Engineer: The target is the co-chaperone DjlA N-terminal domain-containing protein from Erysipelotrichaceae: MDDQEKRAYAEAILYAANRETGVSSSEFDYFEDFCRKQQMSGEEMREISAEITEGSRTLSEILCSIQNPESQRRLLYDLACMCDTDAGISETELQFLNEVSQMLKIDERTSKEIIRIAQALTMLERQRDRLISGEE

The starting binder is a nanobody, numbered sequentially rather than by an antibody scheme: QVQLQESGGGLVQAGGSLRLSCAASGSSFIFDTMGWYRQAPGKLRELVAAIFSSGMPVYADSVKGRFTISRDNAKNTVYLQMNSLKAEDTAVYYCNARRYEGDTRYDYWGQGTQVTVSS

This is the structural model for those sequences.
């Protein structure tokens, strides 16, 4: 992933996390882990957080810098995982994911499968973690 | 050296409120995030809330809607307003300040302040 694409990916993550209900702790951890793995500077992270706070770039502007088809599909998967809570993916979140898919030019069948797989895997991961923790 | 001084902890009845403050000294820079973690006996330390220098807040699901984080960048101070407190909120609350220099992350921690919620 080149520098322009990795920045746009981080912007998309934080954009999605900062919709309506605010950023969750797991979304915050995901954003920071992604930035650390990509060796992004603190200055870049500050610029991204200010940009998303101010709303200075549109989702379309962010996503147009992600041109690699593998990165596009991976982003949709990651965003679907972030939207999928114990209550599932809301209608508003599904509308957002569909908008992202259209902007990334992912066909409708592929995007539905990606979202379905994200839901199935996150559900299984939650079941696994509950069993391993032993105390609920 | 960077030092974090917490204040505002204590004993409060369930349904009550507390306001935590944490002032950072010994730095010439603004932290990238400031926030609060908590640890109850026998449990792992967990994020309660954090706030970017831009003002963007982050909340654990268990406190969303009840707690409000804010910061004053000029004073290098972070605040946590805790409303509708529950017994489950009982823990030691640690102030955290985080700064990235290049690709290296520096975390600074306070000594902790006890919050006890009686039922």
């Amino acid at each position: 992933m080149d520098d322009q694409e990795k920045r746009a990916y981080a912007e998309a993550i934080l954009y999605a996390a900062n919709r309506e209900t605010g950023v969750s702790s797991s979304e915050f951890d995901y954003f920071e882990d992604f930035c650390r793995k990509q060796q992004m500077s603190g200055e870049e992270m500050r610029e991204i957080s200010a940009e998303i706070t101010e709303g200075s770039r549109t989702l379309s502007e962010i996503l147009c810098s992600i041109q690699n088809p593998e990165s596009q599909r991976r982003l949709l998967y990651d965003l679907a995982c972030m939207c999928d809570t114990d209550a599932g993916i809301s209608e508003t979140e599904l509308q957002f994911l569909n908008e992202v898919s259209q902007m990334l030019k992912i066909d409708e069948r592929t995007s539905k499968e990606i979202i379905r797989i994200a839901q199935a895997l996150t559900m299984l991961e939650r079941q696994r973690d509950r069993l391993i923790s032993g105390e609920e | 050296q960077v030092q974090l001084q917490e204040s505002g902890g204590g004993l409060v009845q369930a349904g009550g409120s507390l306001r935590l403050s944490c002032a950072a000294s010994g730095s010439s820079f603004i932290f990238d995030t400031m926030g609060w973690y908590r640890q109850a006996p026998g449990k792992l330390r967990e994020l309660v809330a954090a706030i970017f220098s831009s003002g963007m807040p982050v909340y654990a699901d268990s406190v969303k809607g009840r707690f409000t984080i804010s910061r004053d960048n000029a004073k290098n101070t972070v605040y946590l307003q805790m409303n509708s407190l529950k017994a489950e909120d009982t823990a030691v609350y640690y102030c955290n300040a985080r700064r990235y220099e290049g690709d290296t992350r520096y975390d600074y921690w306070g000594q902790g302040t006890q919050v006890t919620v009686s039922s």

Where does it sit?

Analyst: On several helices and their connecting loops. Binder F52, M56 and V58 in CDR2 cover a largely hydrophobic patch including target L14, V23, F28 and F31. CDR1 meets target R46, and CDR3 reaches target E32, Q39, G42 and M45. All structures and outcomes here are a model's predictions, plausible but untested by experiment.

Engineer: Is Y59I, in CDR2, a stronger or weaker binder than the start?

Analyst: Stronger, by prediction, so it becomes the current lead. Tyrosine makes backbone hydrogen bonds with target V23 and S25, while isoleucine keeps only the V23 link. The contacts don't explain the gain.

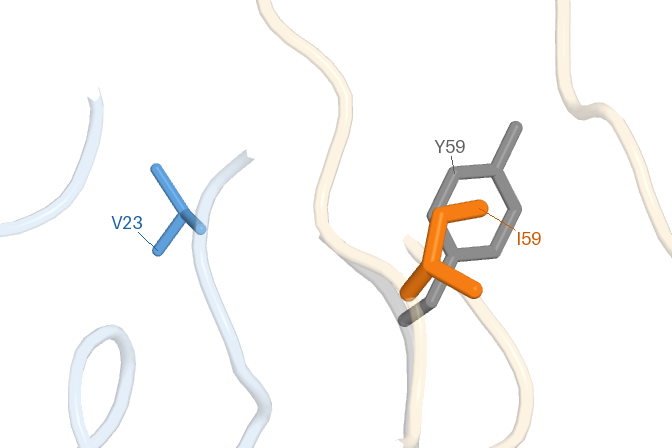
Y59I beside target V23, with the old side chain gray, the new one orange and target residues blue. Here and below, any dashes link polar atoms that lie close in one sampled model; the description keeps to bonds found in a majority of the models.

Engineer: Would adding D32N, in CDR1, give me a better binder?

Analyst: Yes, a better one is predicted, and we carry it forward. Aspartate forms a salt bridge with target R46, whereas neutral asparagine hydrogen-bonds to the backbone of target G42. Binder I30 now rests against R46, and binder R99 no longer lies near that like charge. Together these may outweigh the lost bridge.

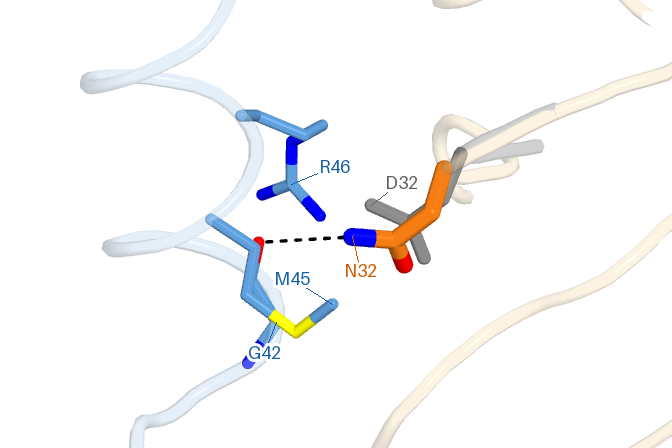
D32N with target G42, M45 and R46.

Engineer: Does a variant with N32F, S54N and P57D hold on more tightly?

Analyst: Seemingly not; its predicted grip loosens sharply, with no reliable placement on the target. Phenylalanine cannot reproduce asparagine's hydrogen bond to target G42. In CDR2, the small S54 fits against target S49, A50 and T53, where asparagine may be crowded, while P57 only grazes target V23. No single replacement can be blamed.

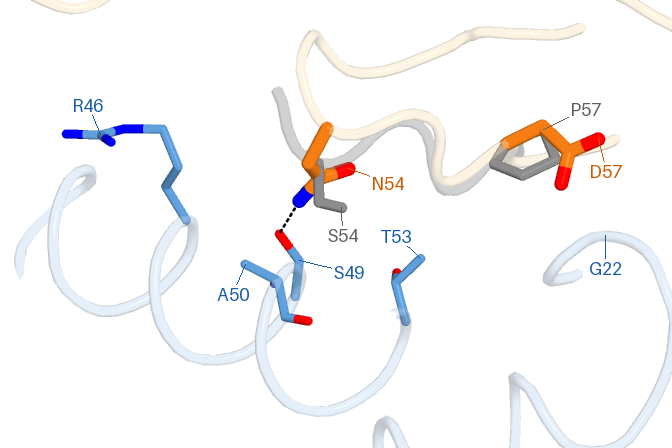
S54N and P57D with target G22, R46, S49, A50 and T53.

Engineer: Is N32E with M56N and Y100D stronger or weaker than the current lead?

Analyst: Far weaker in the model, which finds no convincing pose. Binder M56 normally nestles among target L14, N18, V23, I52 and T53, mostly greasy surroundings for asparagine. Y100, in CDR3, hydrogen-bonds to target E32, which an aspartate could repel. The binder's position 32 changes too, so the causes stay entangled.

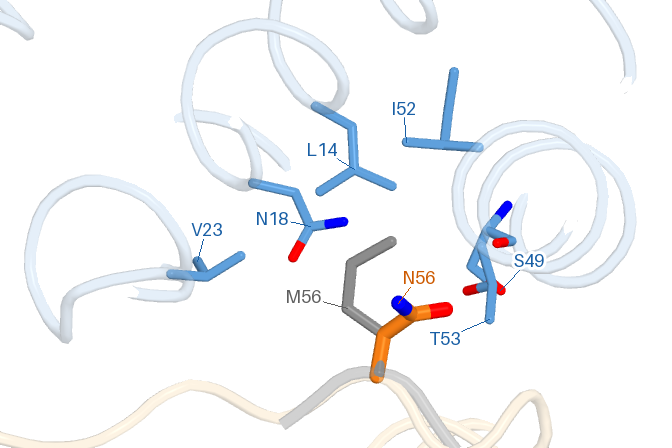
M56N, laid onto the earlier pose, with target L14, N18, V23, S49, I52 and T53.

Engineer: Would ordering F52E, S54Y and I59R together get me something better?

Analyst: No, a much worse binder is expected, without a dependable pose. Binder F52 lies against target L14, F28, F31 and S49, so glutamate would put a charge on a hydrophobic surface. Tyrosine may overfill the place of S54, while I59 bonds only through its backbone. Their separate effects are unresolved.

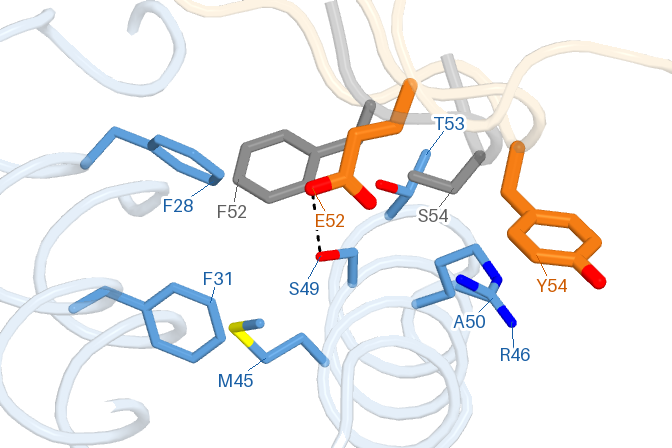
S54Y and F52E with target F28, F31, M45, R46, S49, A50 and T53.

Engineer: Does D103S, in CDR3, tighten the hold?

Analyst: Seemingly not; the modelled hold is far looser and the pose uncertain. Aspartate leans on target Q39. Serine may be too short to do that, though such a modest contact hardly explains so large a drop.

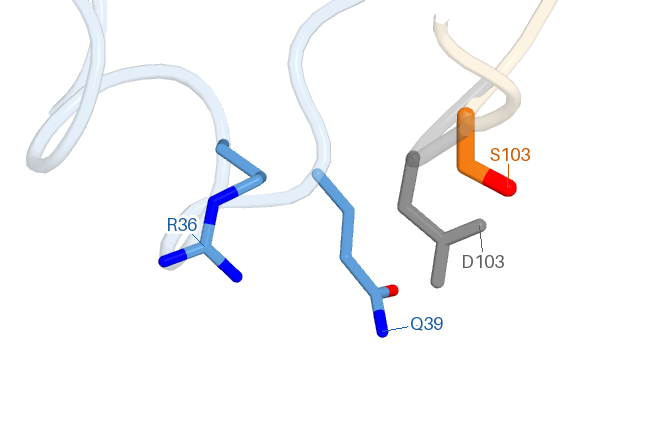
D103S, laid onto the earlier pose, with target R36 and Q39.

Engineer: What about I30T, S53E and I59R together: stronger or weaker?

Analyst: Predicted stronger, and this becomes the current lead. Binder S53 only brushes target R46, but glutamate forms a salt bridge with it. T30 trades isoleucine's packing on R46 for a backbone hydrogen bond, and binder N32 now bonds to R46 too. R59 keeps the backbone link to target V23 and regains the one to S25. Against that, binder R99 is near R46 again, and S54 stops packing on target S49. Polar partners around R46 plausibly help, but the credit belongs to the set.

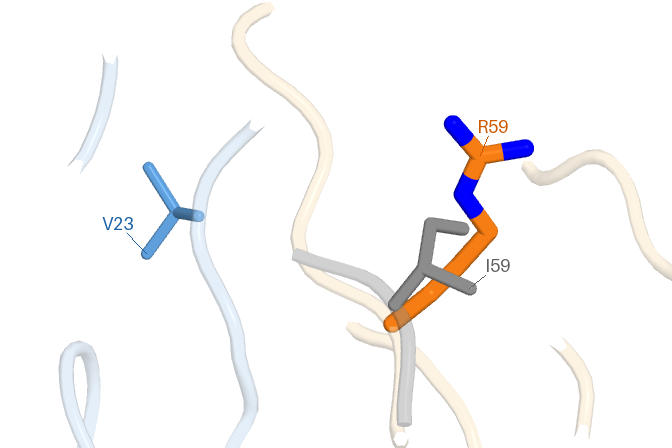
I59R beside target V23.

Engineer: Would I get a better binder with N32D, P57A and R98E?

Analyst: No, a far worse one by prediction, in a shifted pose. Binder N32 hydrogen-bonds to target G42 and R46, whereas aspartate scarcely reaches R46. Reversing the charge of R98, in CDR3, removes its salt bridge to target E32. Alanine, like proline, just skims target V23. Some new CDR2 contacts appear, but binder T33 and framework L47 both leave target F28.

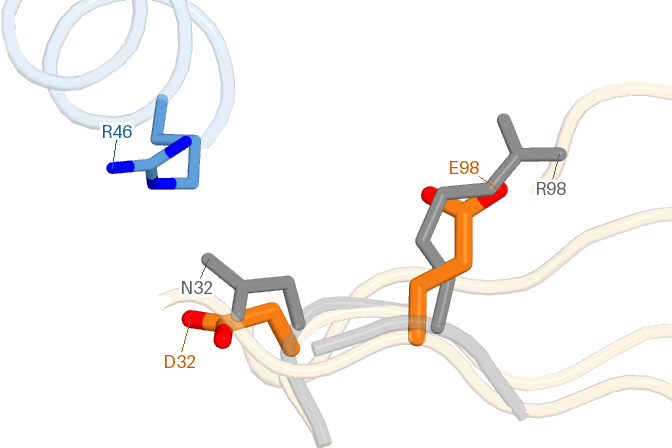
N32D and R98E near target R46, with the old binder laid onto the new pose.

Engineer: Does F52G, in CDR2, grip the target more tightly?

Analyst: Seemingly not; the computed grip weakens drastically, and no trustworthy pose remains. Glycine removes the ring that covers target L14, F28, F31 and S49. As the only replacement, it suggests that this hydrophobic packing is central.

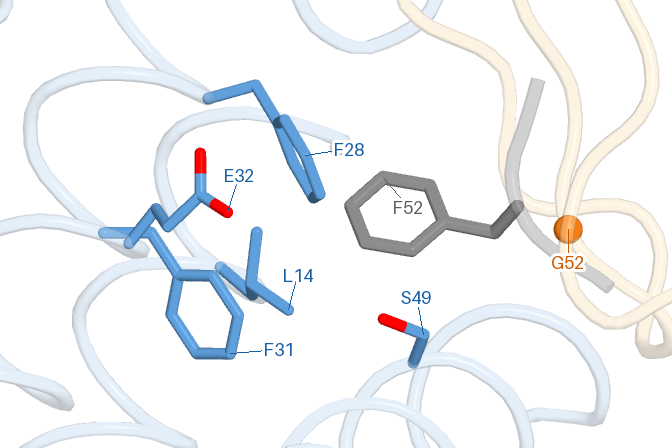
F52G with target L14, F28, F31, E32 and S49.

Engineer: Is D103L stronger or weaker?

Analyst: Neither; it is predicted about on par, so the current lead stays. Leucine keeps aspartate's contact with target Q39 and adds M40, while binder S54 gains a hydrogen bond to the backbone of target S49. Alongside the serine result, this suggests that position 103 needs some bulk more than a negative charge.

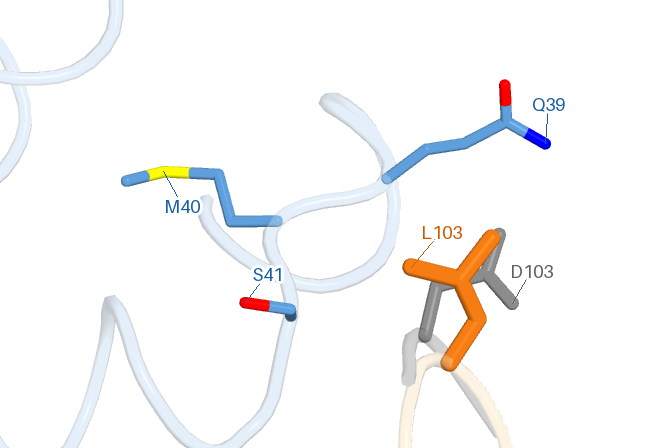
D103L with target Q39, M40 and S41.

Engineer: Would ordering V58W, in CDR2, improve on what I have?

Analyst: No, it is predicted to bind much worse. Valine sits against target V23 and F28, and tryptophan touches S25 as well. Binder R105 also gains a salt bridge to target E32. But binder T33 loses target F28, and N32 loses target R46. The large ring probably nudges CDR1 out of place.

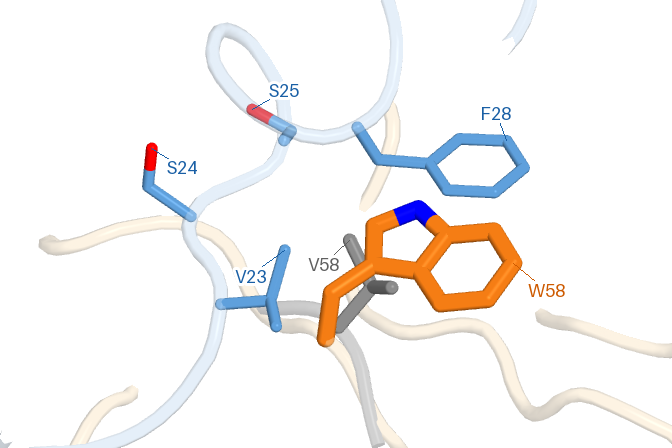
V58W with target V23, S24, S25 and F28.

Engineer: Does the variant with E53S, P57A and D107E hold more firmly?

Analyst: Seemingly not; its hold is modelled as far weaker, with no settled pose. Serine gives up the salt bridge to target R46. Binder P57 has little contact and D107 nothing lasting, though either could shape its loop. An earlier lead manages with S53, so the missing bridge may not be the whole story.

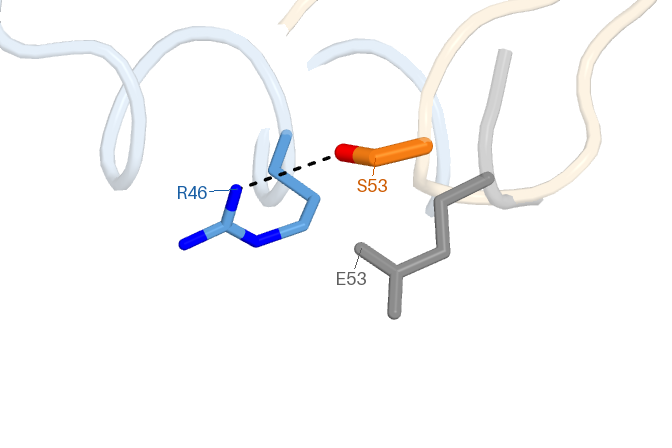
E53S beside target R46.

Engineer: Is Y100S, in CDR3, stronger or weaker?

Analyst: Much weaker, says the prediction, and it cannot be placed with confidence. Tyrosine hydrogen-bonds to target E32 and lies against E32, G42 and M45. Serine keeps a hydroxyl but presumably lacks the reach and surface for either job.

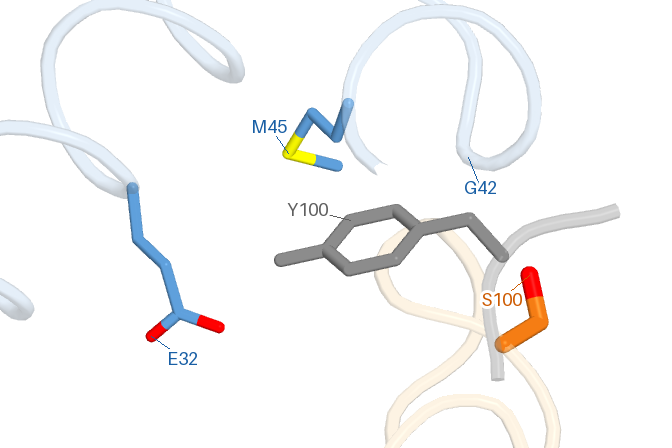
Y100S with target E32, G42 and M45.

Engineer: Would N32Y, S54T and G102S make a better binder?

Analyst: No, a far worse one is expected, lacking a credible pose. Tyrosine replaces the amide that bonds to target G42 and R46. Threonine adds a methyl where serine meets target A50 and T53. G102, in CDR3, pairs backbone to backbone with target G42, where a side chain may not fit. Any of these could be responsible.

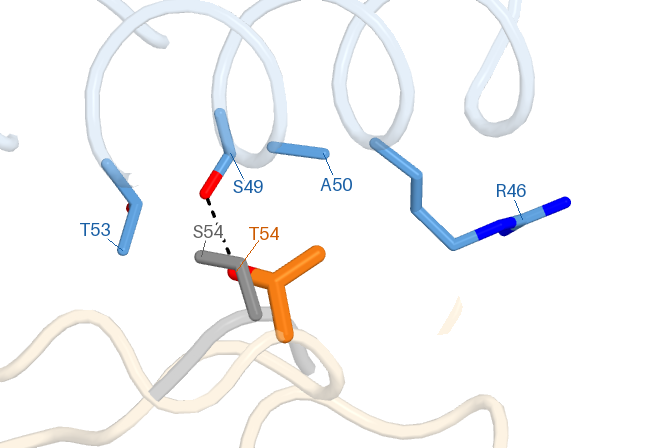
S54T with target R46, S49, A50 and T53.

Engineer: Do M56F, V58I and Y100K together give a tighter grip?

Analyst: Seemingly not; the predicted grip is far looser, and the pose is unresolved. Phenylalanine is stiffer than the methionine lying between target L14, V23 and I52, and isoleucine adds bulk against V23 and F28. Lysine could pair with target E32 but lacks tyrosine's flat face for M45. The effects can't be separated.

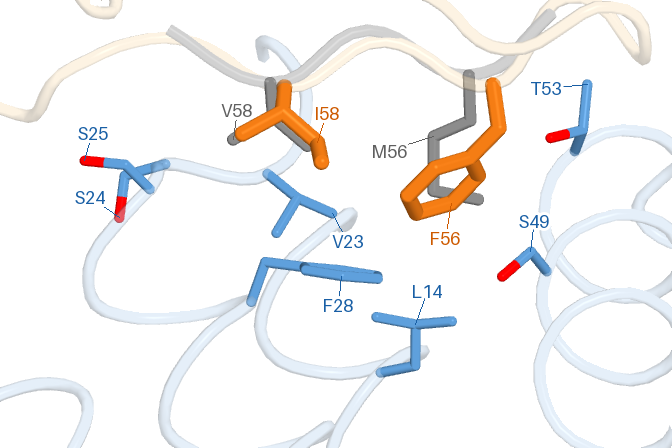
M56F and V58I with target L14, V23, S24, S25, F28, S49 and T53.

Engineer: Which design comes out best overall?

Analyst: The one carrying I30T, D32N, S53E and Y59R. It is predicted to bind far better than the start, with a confidently modelled interface: QVQLQESGGGLVQAGGSLRLSCAASGSSFTFNTMGWYRQAPGKLRELVAAIFESGMPVRADSVKGRFTISRDNAKNTVYLQMNSLKAEDTAVYYCNARRYEGDTRYDYWGQGTQVTVSS

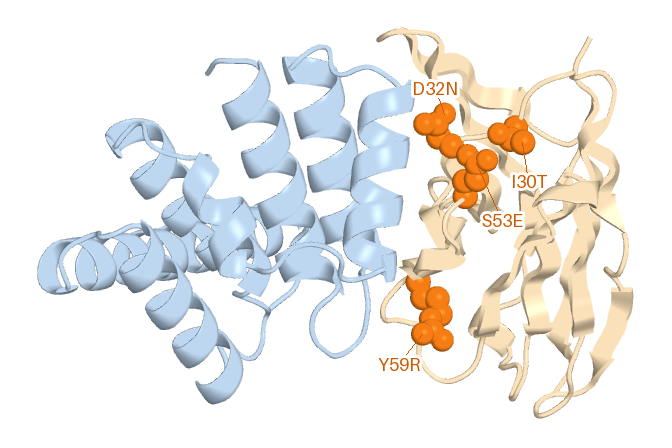
The final complex, with the target pale blue, the binder pale orange and the side chains that differ from the start as orange spheres.

Engineer: So what does this target want from a binder?

Analyst: The predictions favor a closely fitted hydrophobic core: aromatic F52 on target F28 and F31, compact V58 on V23 and F28, and probably flexible M56 near L14 and I52. Around target R46 and G42, they favor neutral N32 over aspartate, with T30 and E53 as further polar partners, though those two are supported only jointly with R59. Position 59 binds through its backbone and accepts quite different side chains.

In CDR3, they favor Y100 spanning target E32 and M45, and a side chain at 103 big enough to meet Q39. Positive R98 opposite target E32 and the small S54 and G102 look worth keeping, although none is changed alone. Avoid stripping the rings from 52 or 100, shrinking 103 to serine, or putting tryptophan's bulk at 58.